# Varying a nanobody against an AsnC family transcriptional regulator

The surface covered by this nanobody centered on one helix of its target, an AsnC family transcriptional regulator from Actinomycetes. Charged residues and a tyrosine lay toward one end of the helix, small and hydrophobic residues lay toward the other, and a nearby strand extended the site. All structures and binding effects described here were computed, not measured.

Target sequence: MQARMSRWDEQKVLAPVDRCVAPRDLGYPLQAFVTAVVDQHRLEEVIDHLRDIAEVTEVVGISGAADLHIGVVAVDADDLYRVAGLILAVPGIERTTVSVAMRDAIPYRTRPLLERIAGEAG

Starting nanobody: EVQLVESGGGLVQAGGSLRLFCAASGFTFSANQYAWLRQAPGKRREWVALISRSGRADYAKSVKDRFTISRDNAKNTVSLQMNSLKPEDTAIYFCAKFTRDGNELTASWGQGTQVTVSS

Backbone model:
């Protein structure tokens, strides 16, 4: 029965392995967020192009003055602006704003919710 | 006053080679990233190649291994060596400069140079 519980944990509550590896351990210690204004008629095309950029770790559609929130990682500041340049070069992106992550105050996590749910099981 | 002037375009046979140049003036050349974009008749402008301040190059899938972007900070030029040209490479080629302005990255383009590849 341990195999079933392990398989359940992997399928239902465990993150994919790549979410468990810190970018700095892969040689990408710099993290930034790029917000982009996009031609809405080309949004899906833009997302497909962004998928091809390995340094892009996530893309989230947002409301407000910008259209996309783009997580990026880089080796250093010059590399970050190279990646930002690749993003700006994607057809349909009008402009980008780069915000360098200065501190990872609360890393991505779901453990507190997992513990709440596990305590409520039964 | 930023100026980017492309040159080196022309007519070439399929399988041939061509070298494009972009001369930059009116700003500090070494501070910027540069790119080549292209626009074929009836199509949208597409990214071709980008070169970072440190000289790291990136290429669109359609031109990888055939095109080479380079920069010469001493001559204030960016170039694009285009080998194994195909009719699909026919386009106006634009040189672009990517500049930081605070936390924004902005682009400016030259007027372009025509490349025509005949079959």
């Amino acid at each position: 029965m341990q195999a079933r519980m392990s398989r359940w944990d992997e399928q239902k509550v465990l993150a994919p392995v790549d979410r468990c590896v810190a970018p700095r351990d892969l040689g990408y210690p710099l993290q930034a967020f790029v917000t982009a204004v996009v031609d809405q008629h080309r949004l899906e095309e833009v997302i497909d192009h962004l998928r091809d950029i390995a340094e892009v770790t996530e893309v989230v559609g947002i409301s407000g003055a910008a259209d996309l929130h783009i997580g990026v990682v880089a080796v250093d500041a010059d590399d970050l602006y190279r990646v930002a340049g690749l993003i700006l070069a994607v057809p349909g992106i009008e402009r980008t704003t780069v915000s360098v992550a200065m501190r990872d105050a609360i890393p991505y996590r779901t453990r507190p919710l997992l513990e709440r749910i596990a305590g409520e099981a039964g | 006053e930023v100026q980017l002037v492309e040159s080196g375009g022309g007519l070439v046979q399929a399988g041939g080679s061509l070298r494009l140049f972009c001369a930059a003036s009116g700003f500090t050349f070494s501070a910027n990233q540069y790119a080549w974009l292209r626009q074929a008749p009836g199509k949208r402008r597409e990214w071709v190649a980008l070169i970072s301040r440190s000289g790291r190059a990136d290429y669109a899938k359609s031109v990888k291994d055939r095109f080479t972007i380079s920069r010469d900070n001493a001559k204030n030029t960016v170039s694009l060596q285009m080998n194994s040209l195909k009719p699909e490479d026919t386009a106006i080629y634009f040189c672009a400069k990517f500049t930081r302005d605070g936390n924004e990255l902005t682009a400016s383009w030259g007027q372009g140079t025509q490349v025509t590849v005949s079959s």

Numbering is sequential along each chain and follows no antibody scheme. The nanobody met the target with its three variable loops (CDR1 to CDR3) and part of its framework. Each variant was built from and compared with the current lead, initially the starting nanobody. All changes were in the binder.

## Ser52 to Gly and Arg100 to Pro

Ser52 in CDR2 rested against target Arg82, and Arg100 in CDR3 against target Tyr81. Replacing them with Gly and Pro was predicted to be deleterious. No reliable binding mode emerged. Glycine loosens a backbone and proline constrains it, so either could have disturbed a loop.

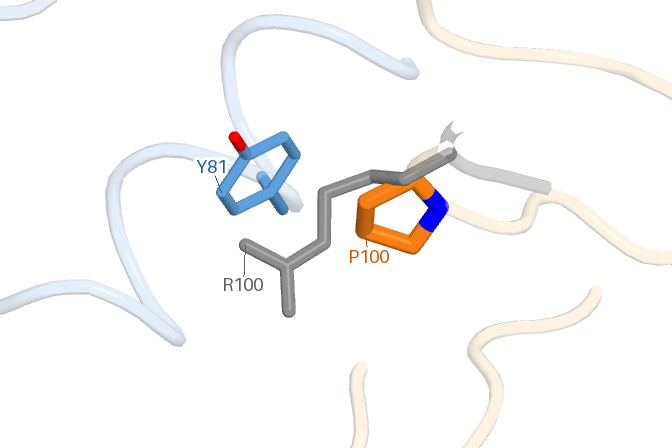
Arg100 to Pro is shown beside target Tyr81, with the old side chain gray, the new one orange and the target blue. Each close-up shows one of several predicted models, with close polar atoms joined by dashes; the text counts only contacts that most of the models share.

## Gln33 to Met, Ser54 to Arg and Leu105 to Ala

Gln33 in CDR1 hydrogen-bonded to the target backbone at Tyr81 and Arg82, and Ser54 in CDR2 to target Asp78. Leu105 in CDR3 lay against target Ala84 and Leu88. With Met, Arg and Ala in their places, predicted binding was far weaker. The complex could not be modelled confidently, and the loss could not be assigned to one change.

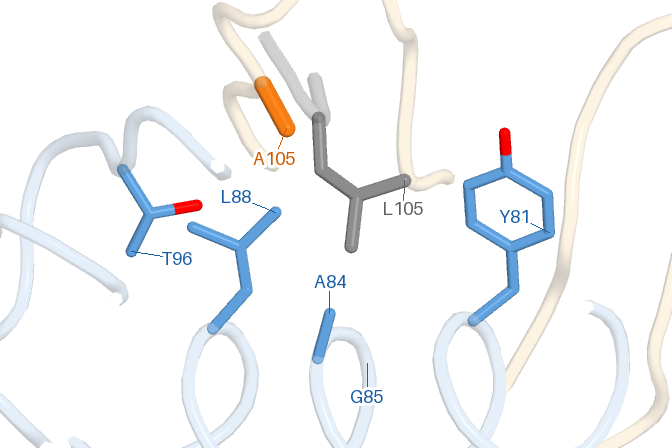
Leu105 to Ala is shown among target Tyr81, Ala84, Leu88 and Thr96.

## Thr106 to Tyr and Ala107 to Arg

Thr106 and Ala107 in CDR3 only grazed target Leu88. Changing them to Tyr and Arg was expected to enhance affinity, and this variant became the current lead. Tyr106 stayed peripheral, while Arg107 leaned on target Leu88 and hydrogen-bonded to the target backbone at Leu88 and Ile93. Its longer reach plausibly helped, although the two changes were not separated.

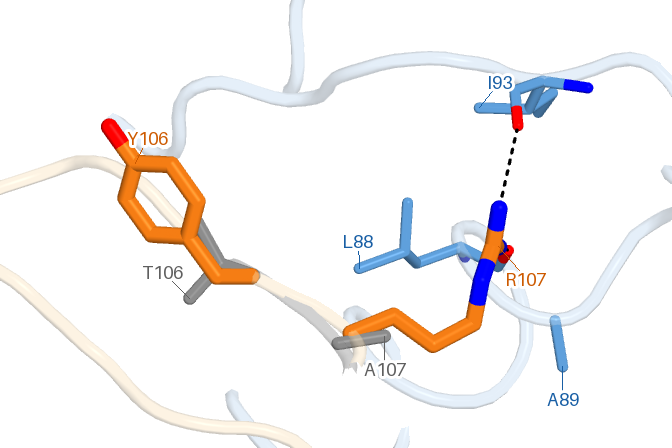
Ala107 to Arg and Thr106 to Tyr appear with target Leu88, Ala89 and Ile93.

## Asp58 to Gly

Asp58 in CDR2 formed a salt bridge with target Arg82. The Gly variant ranked worse. Glycine made no lasting target contact, suggesting that a negative charge facing this arginine was useful.

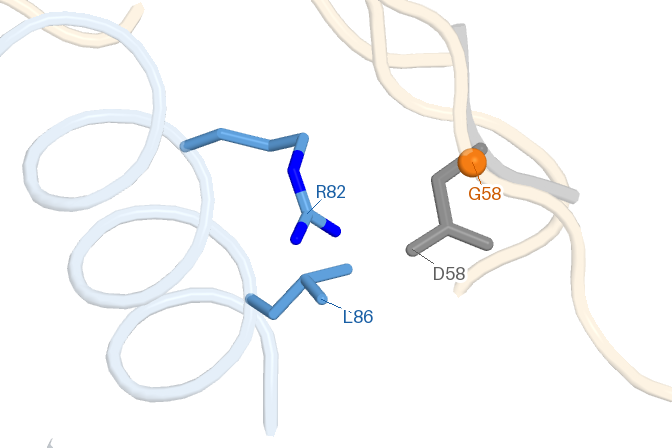
Asp58 to Gly is drawn with target Arg82 and Leu86.

## Ser52 to Asn and Leu105 to Gln

In the current lead, Ser52 hydrogen-bonded to target Asp78, and Leu105 covered target Ala84 and Leu88. Substituting Asn and Gln was expected to reduce affinity. Asn52 hardly reached the target, and binder Ser54 also lost its bond to Asp78. Gln105 added hydrogen bonds to target Ala84 and Thr96 but left Leu88. New polar contacts may not have repaid the cost of taking an amide out of water.

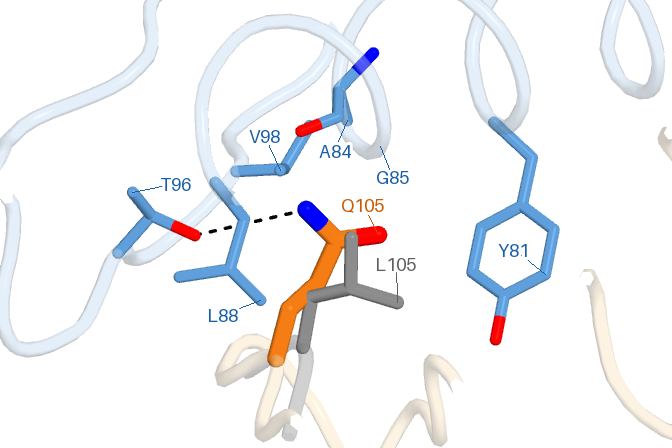
Leu105 to Gln is shown with target Tyr81, Ala84, Leu88, Thr96 and Val98.

## Gln33 to Trp

Gln33 sat against target Tyr81 and bonded to the helix backbone. Tryptophan here was predicted to be severely damaging. It yielded no dependable structure of the complex, perhaps because its bulky rings could not fit where the slender amide had.

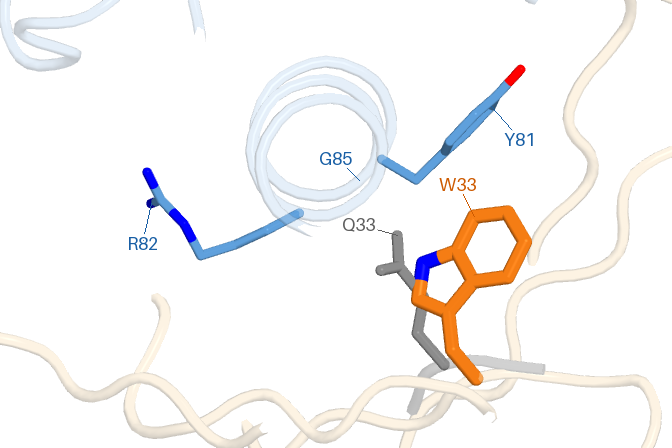
Gln33 to Trp appears beside target Tyr81, Arg82 and Gly85.

## Phe98 to Ile, Tyr106 to Trp and Arg107 to Ser

Phe98 in CDR3 covered target Gly85, Leu88 and Ala89, Tyr106 brushed target Leu88, and Arg107 bonded to the target backbone. The combination of Ile, Trp and Ser was predicted to be neutral and was not carried forward. Ile98 kept only the Gly85 contact, Trp106 remained marginal, and Ser107 lost the hydrogen bonds. Either the lost contacts were dispensable or the changes offset one another.

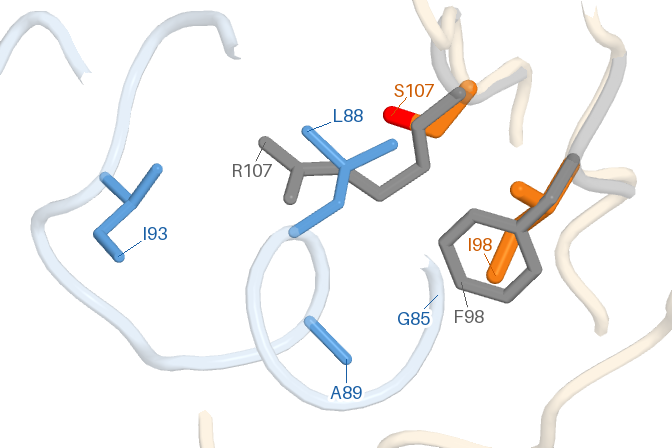
Phe98 to Ile and Arg107 to Ser are drawn with target Gly85, Leu88, Ala89 and Ile93.

## Arg100 to Ile

Arg100 lay against target Tyr81. Isoleucine was predicted to be tolerated, ranking about level with the current lead, which was retained. Ile100 touched the same tyrosine, so a hydrocarbon surface apparently sufficed without the positive charge.

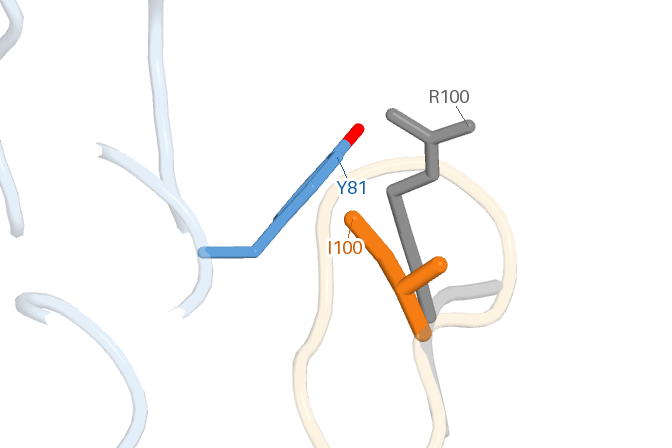
Arg100 to Ile is shown next to target Tyr81.

## Tyr106 to Val

Tyr106 made only glancing contact with target Leu88. Predicted binding was stronger with valine, and this variant became the current lead. Val106 touched the target just as lightly, so the contacts did not explain the gain. A compact, beta-branched residue may have suited the local backbone.

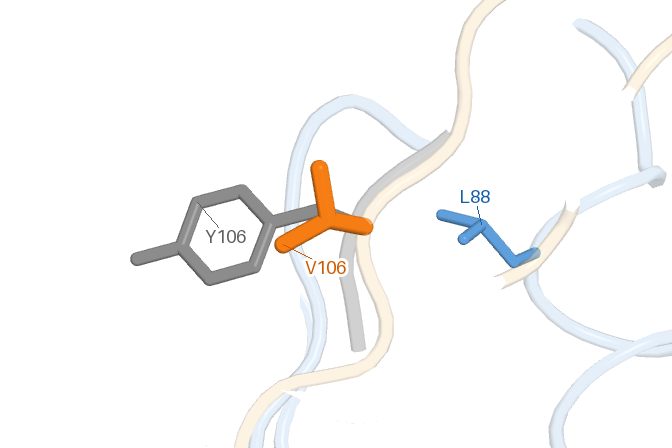
Tyr106 to Val appears beside target Leu88.

## Gln33 to Glu and Arg56 to Asp

Gln33 bonded to the target backbone, while Arg56 in CDR2 formed a salt bridge with target Asp79. Introducing Glu and Asp was predicted to be deleterious. Both interactions disappeared, though Glu33 touched target Tyr81. Either loss could have mattered: charged glutamate cannot donate hydrogen bonds as glutamine does, and aspartate cannot form a salt bridge with another acid.

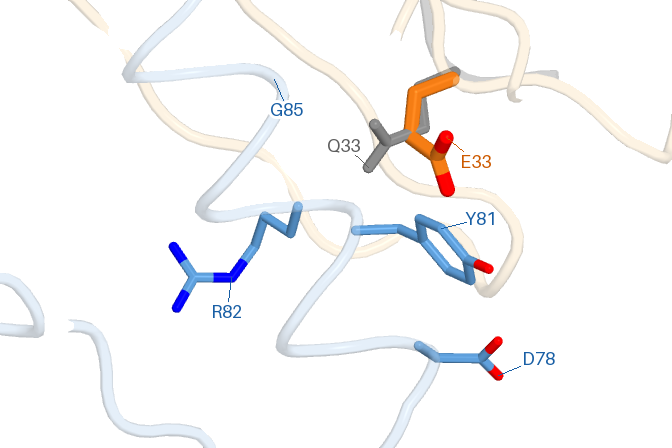
Gln33 to Glu is drawn with target Asp78, Tyr81, Arg82 and Gly85.

## Ser52 to Gln, Asp58 to Gln and Phe98 to Gly

Ser52 and Asp58 both met target Arg82, and Phe98 covered target Gly85 and Ala89. The variant with two glutamines and a glycine ranked far worse. Its placement on the target was uncertain, but removing a charge partner and a hydrophobic side chain together probably contributed.

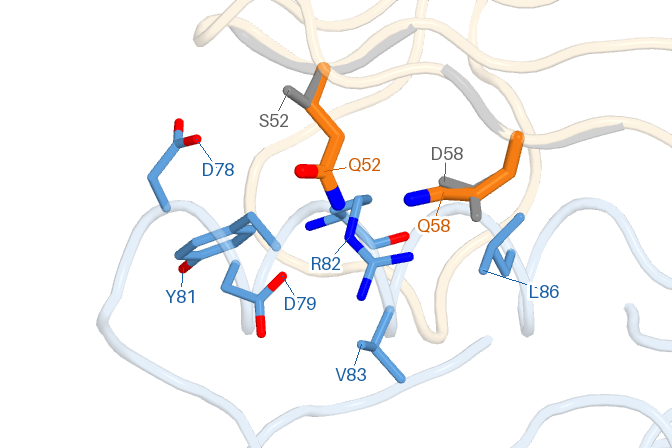
Asp58 to Gln and Ser52 to Gln are overlaid on the earlier design's pose, near target Asp78, Asp79, Arg82 and Leu86.

## Gln33 to Tyr

The amide of Gln33 reached the backbone of target Tyr81 and Arg82. Tyrosine was expected to reduce affinity. It lay against both residues and hydrogen-bonded to target Asp78, but the backbone bonds were gone. Extra contact area apparently could not replace a well-placed amide.

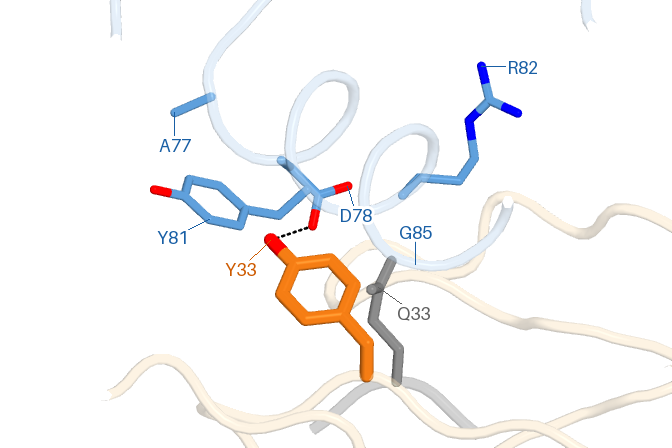
Gln33 to Tyr is shown among target Asp78, Tyr81 and Arg82.

## Arg56 to Trp, Arg100 to Val and Asn103 to Ser

Arg56 paired with target Asp79, Arg100 touched target Tyr81, and Asn103 in CDR3 bonded backbone to backbone with target Val98. Predicted binding was much weaker with Trp, Val and Ser. No trustworthy pose was available to explain this. Since isoleucine had been tolerated at position 100, the other two changes were likelier causes.

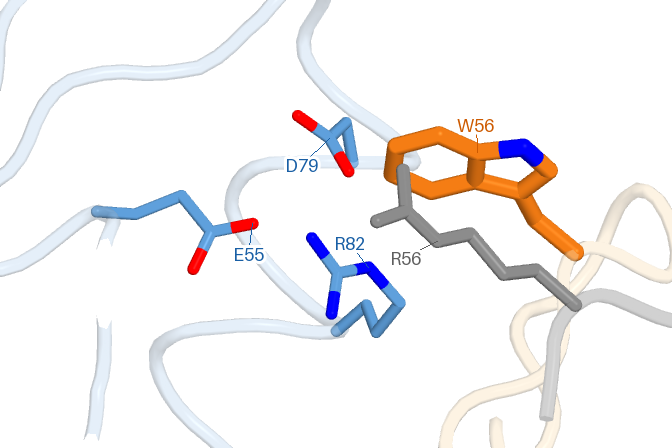
Arg56 to Trp appears with target Glu55, Asp79 and Arg82.

## Leu105 to Asp

Leu105 nestled against target Ala84 and Leu88. Aspartate was predicted to be highly damaging. Asp105 made a backbone hydrogen bond with target Thr96 but lost both hydrophobic contacts. This single change suggested that a charge was costly on this nonpolar patch.

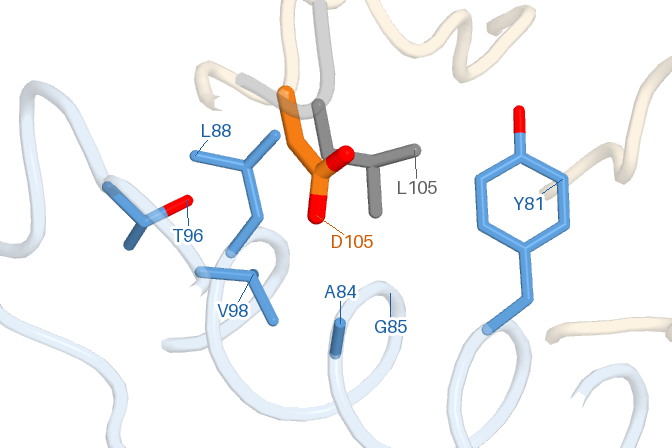
Leu105 to Asp is drawn with target Ala84, Leu88 and Thr96.

## Arg100 to Ala and Leu105 to Asn

Arg100 contacted target Tyr81, and Leu105 contacted target Ala84 and Leu88. Exchanging them for Ala and Asn was expected to reduce affinity sharply. The binder could not be placed reliably. The outcome fitted a preference for leucine at 105, although shortening residue 100 may also have hurt.

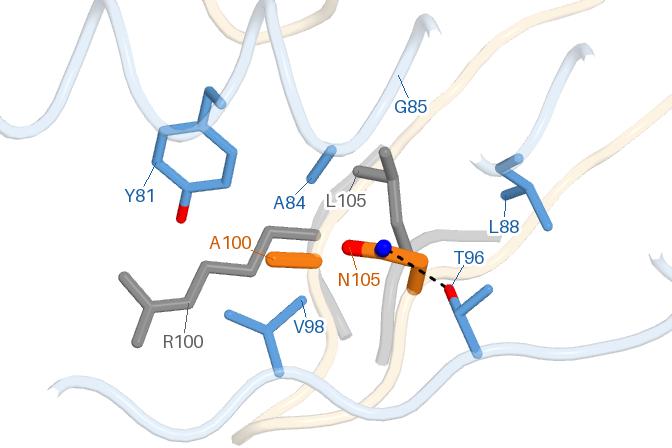
Leu105 to Asn and Arg100 to Ala are shown with target Tyr81, Ala84 and Leu88.

## Asp58 to Asn and Val106 to Gly

Asp58 paired with target Arg82 and touched target Leu86, while Val106 skimmed target Leu88. With Asn and Gly, the variant ranked far worse. Asn58 kept the Leu86 contact but traded the salt bridge for a hydrogen bond, and Gly106 stayed peripheral. The lost charge, a more flexible CDR3 or both could have been responsible.

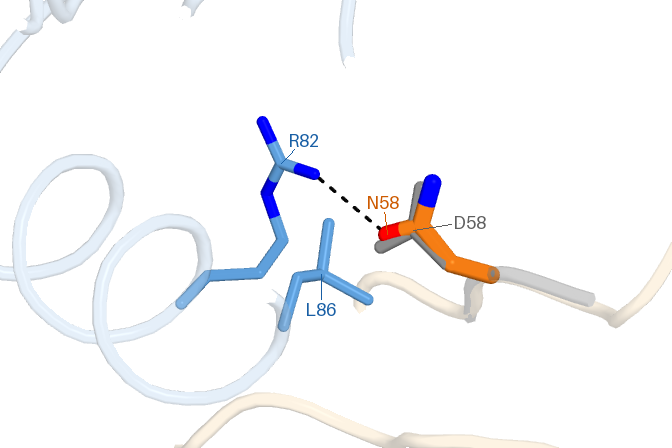
Asp58 to Asn appears beside target Arg82 and Leu86.

## Phe98 to Ile, Val106 to Thr and Arg107 to Lys

Phe98 covered target Gly85 and Ala89, Val106 grazed target Leu88, and Arg107 bonded to the target backbone at Leu88 and Ile93. Together, Ile, Thr and Lys were predicted to be beneficial, and this variant became the current lead.

Ile98 touched only target Gly85, and Thr106 remained marginal. Lys107 kept both backbone bonds and added one to target Val90. In the framework, binder Leu37 and Arg45 gained contacts with target Pro91 and Arg42, respectively, while binder Gln33 lost its bond to target Arg82 and binder Leu105 left target Leu88. Lysine's ammonium group may have suited the carbonyls at the helix end, but its contribution was not isolated.

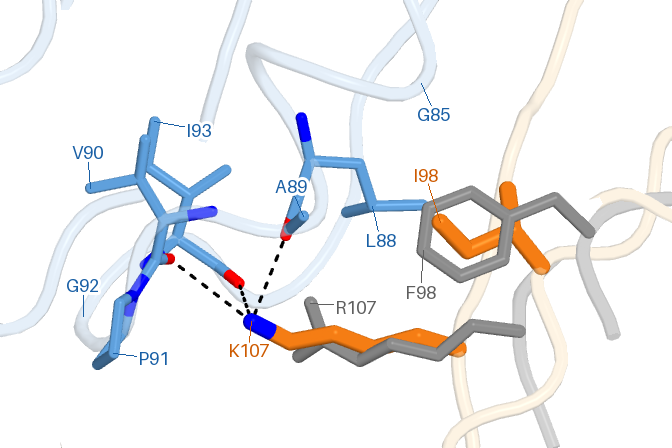
Arg107 to Lys and Phe98 to Ile are drawn with target Gly85, Leu88, Ala89, Val90 and Ile93.

## The resulting nanobody

This last variant was the best overall and ranked far better than the start, with moderate confidence in its predicted interface. Position 106 had returned to threonine, leaving Phe98 to Ile and Ala107 to Lys as the net changes.

Final nanobody: EVQLVESGGGLVQAGGSLRLFCAASGFTFSANQYAWLRQAPGKRREWVALISRSGRADYAKSVKDRFTISRDNAKNTVSLQMNSLKPEDTAIYFCAKITRDGNELTKSWGQGTQVTVSS

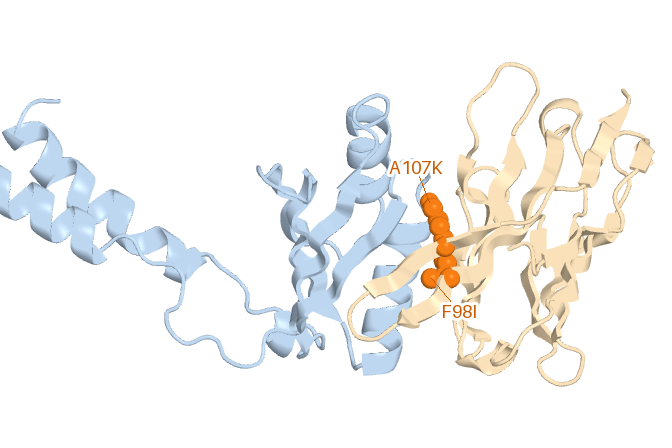
The whole final complex is shown with the target pale blue, the binder pale orange and side chains that differ from the start as orange spheres.

## What this target wants from a binder

The predictions favored three binder anchors, each supported by a single change: a glutamine amide at 33 for the target backbone near Tyr81, an acid at 58 for target Arg82, and a hydrophobic leucine at 105 over target Ala84. Around them in the model, binder Arg53 and Arg56 paired with target Asp78 and Asp79, binder Trp47 and Leu50 covered target Leu86, and the CDR3 backbone bonded to target Thr96 and Val98.

The better-ranked designs carried a long, positive hydrogen-bond donor at 107, although it was never varied alone and serine was tolerated in one combination. Valine or threonine suited 106, phenylalanine or isoleucine served at 98, and arginine or isoleucine served at 100. The predictions argued against aromatic rings at 33, removing the acid at 58, and short or polar side chains at 105, with the clearest warning there against aspartate.